# Mutating a minibinder against Endonuclease I

The binder covers a surface of strands and loops, edged by a short helix, on Endonuclease I from a Paracoccaceae bacterium. This surface mixes charged side chains with aromatic and aliphatic ones.

Target sequence: MLEYTIEHKYHPDFIKIINNKVIYLEAKGRFWDYPEYSKYIWIRKVLPEECELVFLFSDPYAPMPAAKKRKDGTKRSHAEWAKKNNFRWFSRDNLPDSWKDATD

Starting binder, 69 residues: SNPYLKAKRRRIFREIAREAERAGRRLSARDVKREMRRRLGRDARRYSDRDLDFLIWLYFYMYGYPPSN

Predicted complex (target, then binder):
């Protein structure tokens, strides 16, 4: 049996330091598919405790890829997915002013 | 999530902004969008108009440029 590993690296769009916490900001249009959005759950699992991954959605109410229509006629949105998986998210409408003027 | 693409779009935005600053020009979201599309080349196809508008707004916001009209 041969054992091997593959290293993957994550690069956020922005890094912000708030109250000695490192916030990794991921700007996102729409997820492409299940492998893409499931990747972020794994990335969070390997983040140091003082780090947090936060999504910035272009369209937080856009349906997730391949989302099925629910009984009320809606499809699970990107915002709902983020909330269900315990990710904080923001959009243009509610990004905190304290995060303005971030540096790389 | 392509790290190359993230680095490229950010570098292009920063170049456009520095050129405007050197020329004493105010940044315009419309002009930045036109220039980013041109400099991104084929990679511009990866961005809907909505997504590019969002990114440009985000860059203005995060880098502290005045809001565009």
């Amino acid at each position: 049996m041969l054992e091997y590993t593959i290293e993957h690296k994550y690069h956020p769009d922005f890094i912000k330091i708030i109250n000695n916490k490192v916030i990794y900001l991921e700007a996102k249009g729409r997820f492409w598919d299940y492998p893409e959005y499931s990747k972020y759950i794994w990335i969070r699992k390997v983040l140091p405790e003082e780090c947090e991954l936060v999504f910035l959605f272009s369209d937080p109410y856009a349906p997730m890829p391949a989302a099925k229509k629910r009984k009320d006629g809606t499809k699970r949105s990107h915002a709902e997915w983020a909330k269900k998986n315990n990710f904080r998210w923001f959009s243009r409408d509610n990004l905190p002013d304290s995060w303005k003027d971030a540096t790389d | 999530s392509n790290p190359y693409l993230k680095a490229k779009r950010r570098r292009i935005f920063r170049e456009i902004a520095r050129e405007a600053e050197r020329a004493g020009r105010r940044l315009s979201a419309r002009d930045v969008k036109r220039e980013m599309r041109r400099r991104l080349g084929r990679d511009a196809r990866r961005y809907s108009d909505r997504d590019l508008d969002f990114l440009i707004w985000l860059y203005f916001y995060m880098y502290g440029y005045p809001p565009s009209n």

All structures and binding outcomes here are predictions from a modeled interface, not measurements. Each candidate mutates the binder and is compared with the parent sequence, the best design so far.

## Helix 4 and helix 1

Q: What does Phe54Val, in helix 4, do?

A: Predicted binding is weaker. Phe54 rests against target Leu56, Phe57 and Ser58, whereas valine reaches only Ser58. The shorter side chain probably leaves this patch poorly covered.

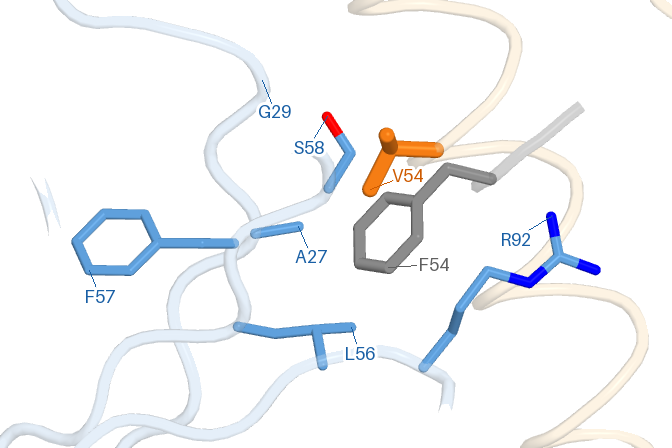
Phe54Val near target Leu56, Phe57 and Ser58, with the old side chain gray, the new one orange and target residues blue. Dashes in these pictures mark polar contacts in a single prediction; a bond that most other predictions lack is treated as absent in the text.

Q: How does Arg9Tyr, in helix 1, fare?

A: The calculation disfavors it. Arginine forms a salt bridge with target Asp13, while uncharged tyrosine finds no lasting partner. Binder Lys6 also shifts its backbone hydrogen bond from target His11 to Ala27. The lost charge pair is the likeliest cause.

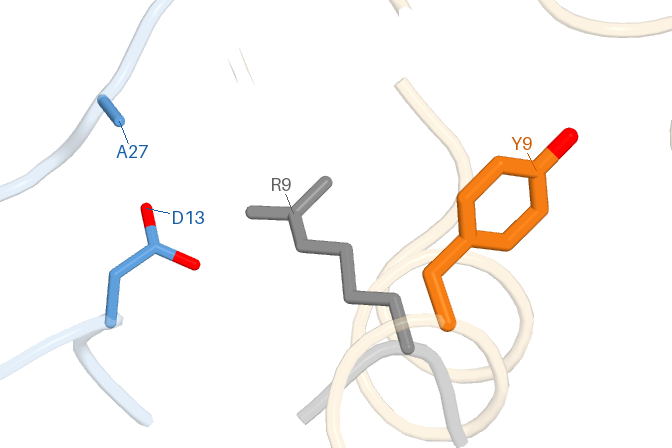
Arg9Tyr with target Asp13 and Ala27.

Q: What follows from combining Lys6Tyr in helix 1 with Met62Lys in helix 4?

A: Predicted binding is far weaker, and the binder cannot be placed reliably. In the parent sequence, Lys6 pairs with target Asp13 and Glu26, and Met62 lies against target Phe14. Removing a charge beside acids or adding one beside a ring could each hurt, and this candidate cannot separate them.

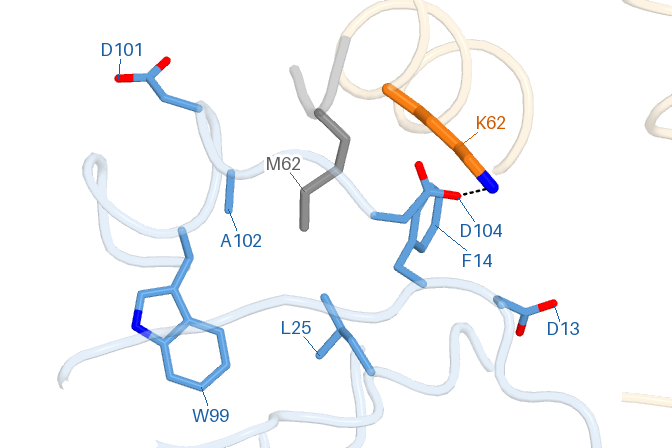
Met62Lys with target Phe14, Leu25 and Trp99.

## The C-terminal loop and helix 4

Q: What is the effect of Gly64Arg, in the loop after helix 4?

A: It is predicted to improve binding and joins the parent sequence. The contacts do not explain why: glycine's backbone hydrogen bond to target Asp101 disappears, arginine gains no stable contact, and binder Tyr63 loses its hydrogen bond to target Asp104.

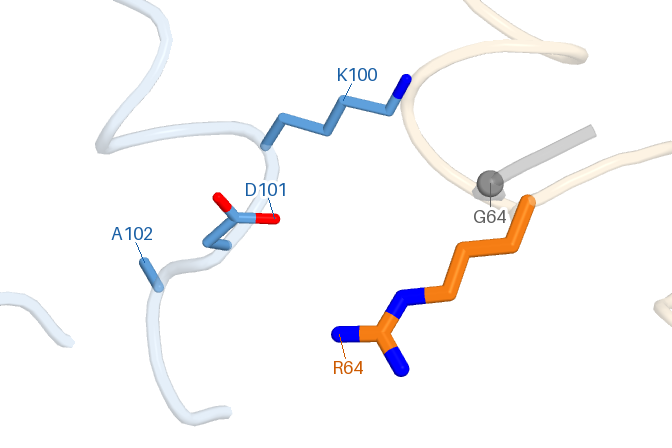
Gly64Arg with target Lys100, Asp101 and Ala102.

Q: How does Trp57Ala, in helix 4, compare?

A: Predicted binding is about the same, so tryptophan stays. Its ring covers target Arg92 and Leu95, while alanine only grazes Arg92. Binder Phe54 and Met62 gain packing against target Ala27 and Trp99, respectively, which may compensate.

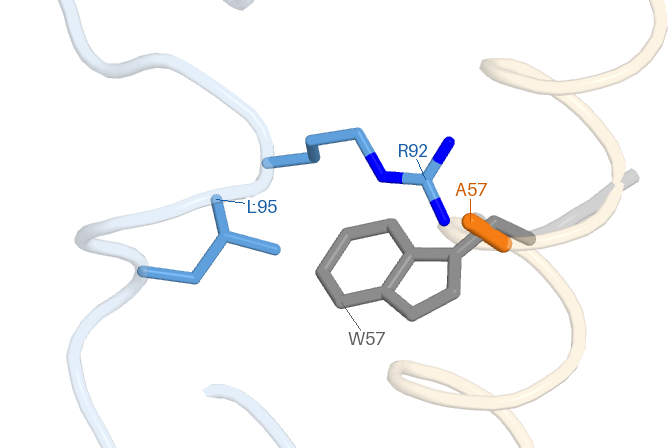
Trp57Ala with target Arg92 and Leu95.

## The N-terminal region and helix 4

Q: What happens with Lys6Tyr alone?

A: It is computed to be highly unfavorable, leaving no trustworthy binding pose. Lysine hydrogen-bonds to the backbone of target His11, lies against Asp13 and forms a salt bridge with Glu26. A bulky, neutral ring seems ill suited to this acidic site. This mutation could account for the earlier pair's result, leaving the effect of Met62Lys unknown.

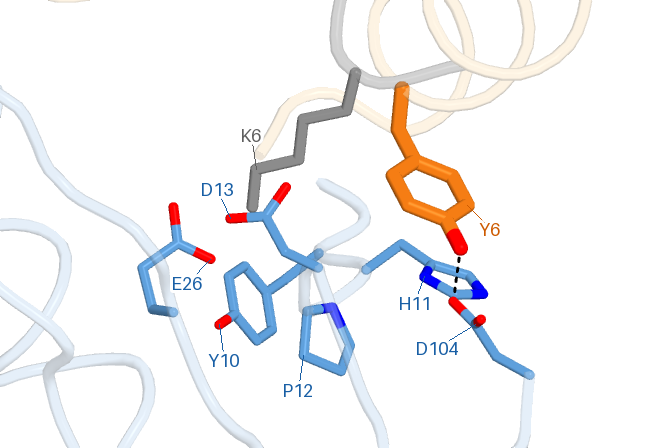
Lys6Tyr with target His11, Asp13 and Glu26.

Q: What do Ser1Lys, at the N-terminus, and Asp51Glu, in helix 4, do together?

A: They are predicted to impair binding severely. Ser1 hydrogen-bonds to target Glu26, Lys28 and Tyr40, and Asp51 to target Ser58. Their longer replacements lose these bonds, with lysine just brushing target Glu36 and glutamate skimming Gly29 and Arg30. Neither mutation can be blamed individually.

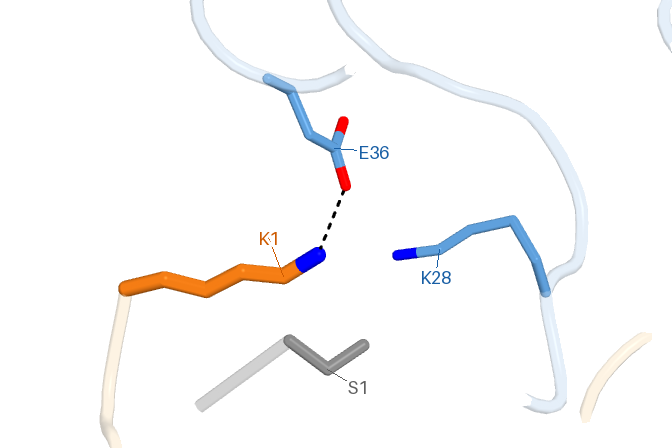
Ser1Lys with target Lys28 and Glu36, the old binder laid onto the new pose.

Q: Where does Tyr61Leu, in helix 4, leave the design?

A: Predicted binding is stronger, and leucine is carried forward. Tyrosine sits against target Leu95 and Lys100 and hydrogen-bonds to the Pro96 backbone. Leucine keeps only the Lys100 packing. The gain is not evident from the contacts, though a nonpolar side chain may suit lysine's hydrocarbon stem without the cost of burying a hydroxyl.

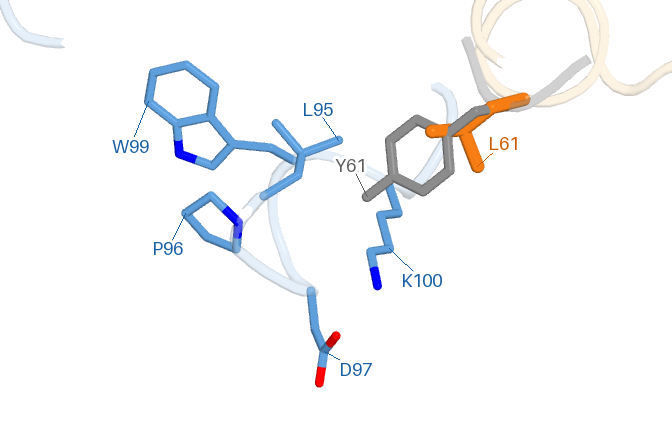
Tyr61Leu with target Leu95, Pro96 and Lys100.

Q: What does Ser1Tyr do at the N-terminus?

A: The calculation is essentially indifferent, and serine remains. Serine's hydrogen bonds to target Glu26, Lys28, Lys39 and Tyr40 give way to bonds with Lys9, His11 and Glu36, plus packing against Tyr10 and Tyr40. The exchange appears to be roughly even.

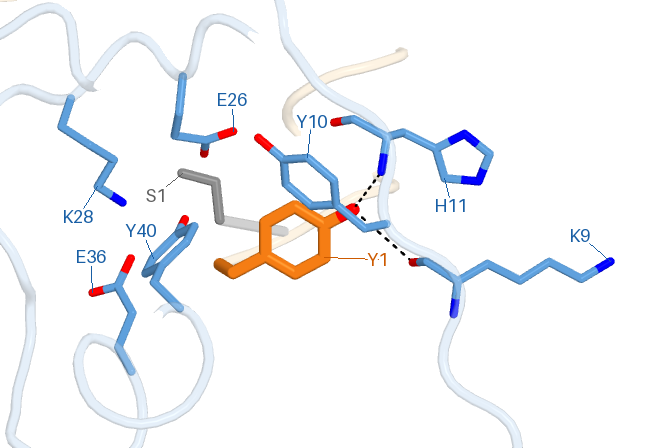
Ser1Tyr with target Tyr10, His11, Glu26 and Tyr40.

Q: How do Pro3Tyr, in helix 1, and Asp51Phe, in helix 4, fare together?

A: The calculation favors the pair, and both enter the parent sequence. Tyr3 settles against target His11, which proline only grazes. Phe51 gives up aspartate's hydrogen bond to target Ser58 but extends its packing from Gly29 to Ala27 and Lys28. Added ring contact plausibly outweighs the lost hydrogen bonds, including those from binder Arg10 to the target backbone, but the credit cannot be divided.

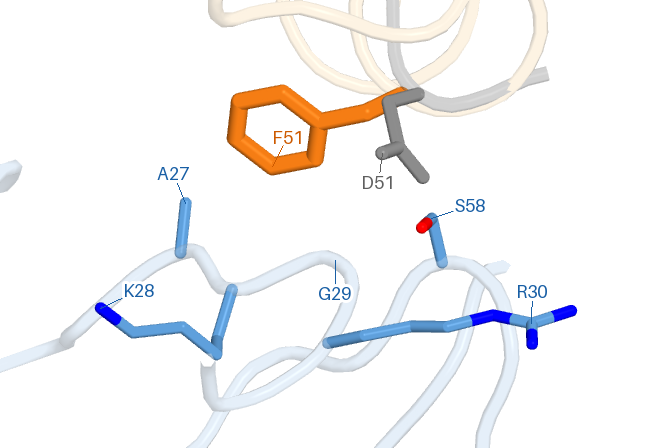
Asp51Phe with target Ala27, Lys28, Gly29 and Ser58.

Q: What does Ser1Tyr do in this parent sequence?

A: Here predicted binding is weaker. Neither serine nor tyrosine now holds a steady contact with the target, so the contacts offer no explanation. A mutation's effect can depend on the surrounding sequence.

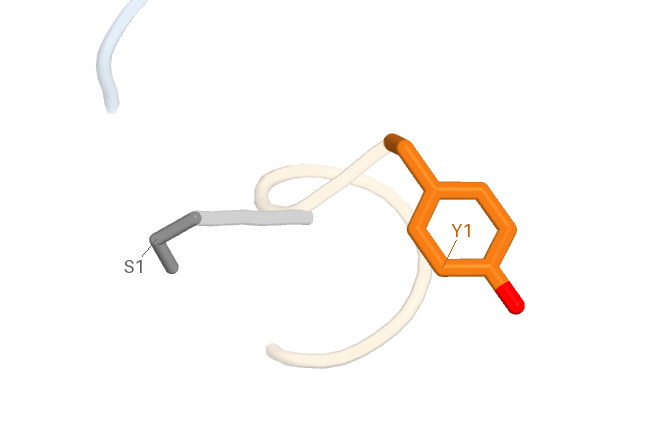
Ser1Tyr, the old binder laid onto the new pose, with no target residue close enough to draw.

## The helical contact faces

Q: What comes of Leu61Phe, in helix 4?

A: Predicted binding hardly changes, so leucine is kept. Phenylalanine adds target Leu95, Asp97 and Trp99 to the Lys100 contact, without a computed benefit. Its parity with leucine fits the idea that tyrosine's drawback is the hydroxyl rather than the ring.

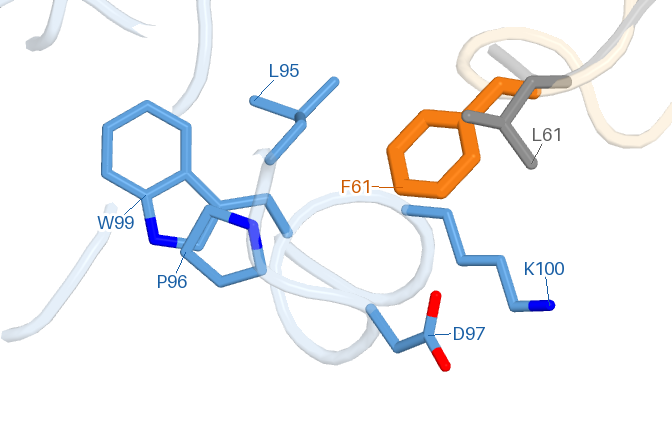
Leu61Phe with target Leu95, Asp97, Trp99 and Lys100.

Q: How does Arg10Leu, in helix 1, turn out?

A: It is computed to be roughly neutral and is not adopted. Arg10 starts out with a salt bridge to target Asp104 but by now only skims His11, and leucine makes no lasting contact. There seems to be little left to lose.

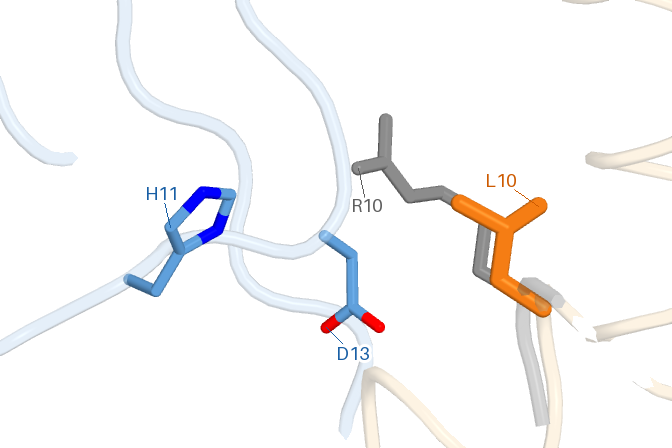
Arg10Leu with target His11 and Asp13.

Q: What is the result of Trp57Thr, in helix 4?

A: It is predicted to impair binding. Threonine touches and hydrogen-bonds to target Arg92 but loses Leu95. Since alanine is tolerated in an earlier parent sequence, size alone is an unlikely explanation. Threonine's branched, polar side chain may suit this helical position poorly.

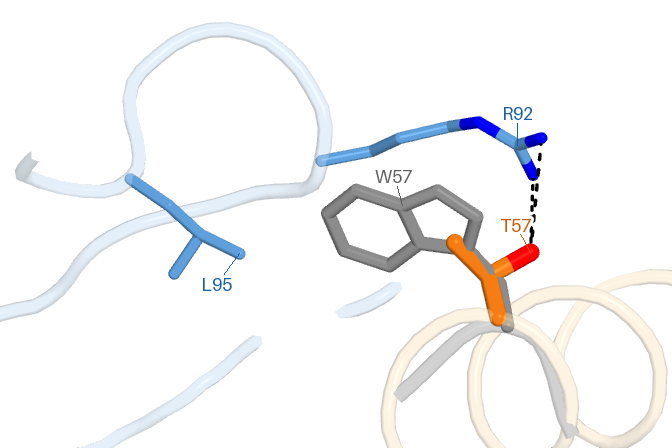
Trp57Thr with target Arg92 and Leu95.

Q: How does Lys6Ala, in helix 1, compare?

A: It is computed to be unfavorable. Alanine just reaches target Asp13, losing the Glu26 salt bridge and the hydrogen bond to the His11 backbone. Together with the tyrosine result, this suggests that lysine's charge and reach matter.

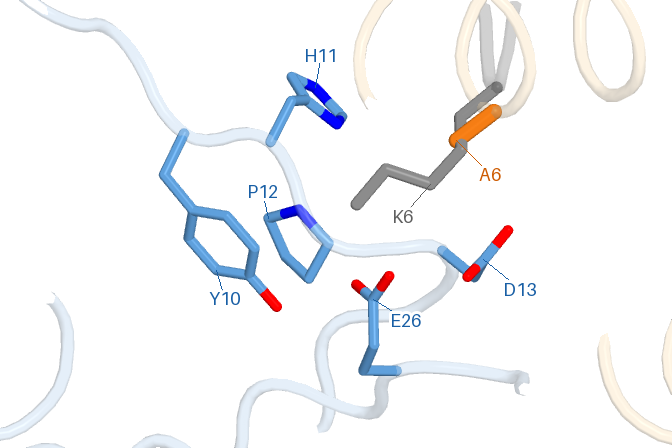
Lys6Ala with target His11, Asp13 and Glu26.

Q: What do Phe51Asn and Phe54Gln, both in helix 4, do together?

A: The calculation strongly disfavors them and finds no dependable pose. Phe51 covers target Ala27 through Gly29, while Phe54 covers target Leu56 through Ser58 and Arg92. Polar amides probably cannot replace this ring packing, although their separate effects are unknown.

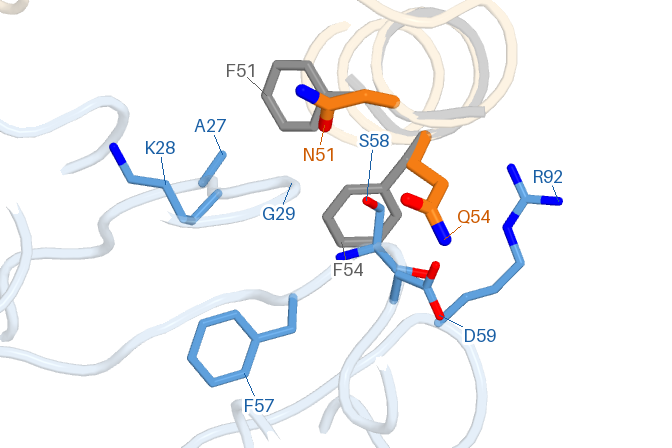
Phe51Asn and Phe54Gln near target Ala27, Lys28, Phe57 and Ser58, the variant laid onto the earlier design's pose.

## What the target wants

The best design carries Pro3Tyr, Asp51Phe, Tyr61Leu and Gly64Arg. Its predicted binding is far stronger than the starting binder's, and its interface is modeled with confidence.

Final sequence: SNYYLKAKRRRIFREIAREAERAGRRLSARDVKREMRRRLGRDARRYSDRFLDFLIWLYFLMYRYPPSN

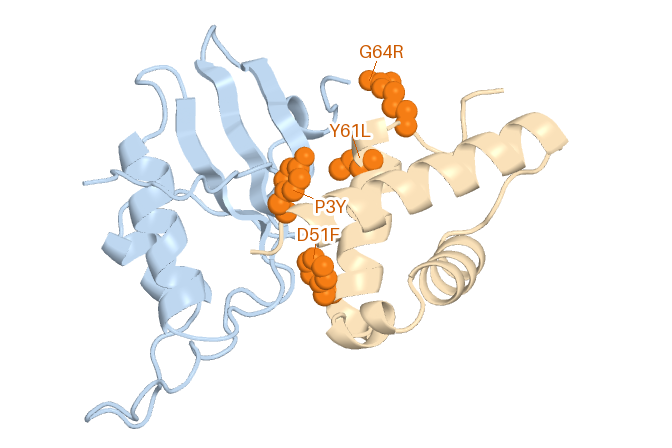
The final complex, with the target pale blue, the binder pale orange and side chains that differ from the start as orange spheres.

On helix 1, the predictions favor positive charges, with Lys6 facing target Glu26 and Arg9 facing target Asp13. On helix 4, they favor Phe54 over target Leu56 through Ser58, and nonpolar leucine or phenylalanine at position 61 against target Lys100. Tyr3 against target His11 and Phe51 over target Ala27 through Gly29 are favored as a pair, and Arg64 is favored for reasons the contacts leave unclear.

Binder Leu58, Tyr59, Met62 and Tyr63 gather around target Phe14, though none is tested alone. Binder position 10 tolerates leucine, and position 57 tolerates alanine but not threonine.

The predictions argue against removing the charge at binder position 6 or 9, shrinking Phe54 to valine, making positions 51 and 54 polar together, combining Lys1 with Glu51, or placing tyrosine at position 1 of the final design.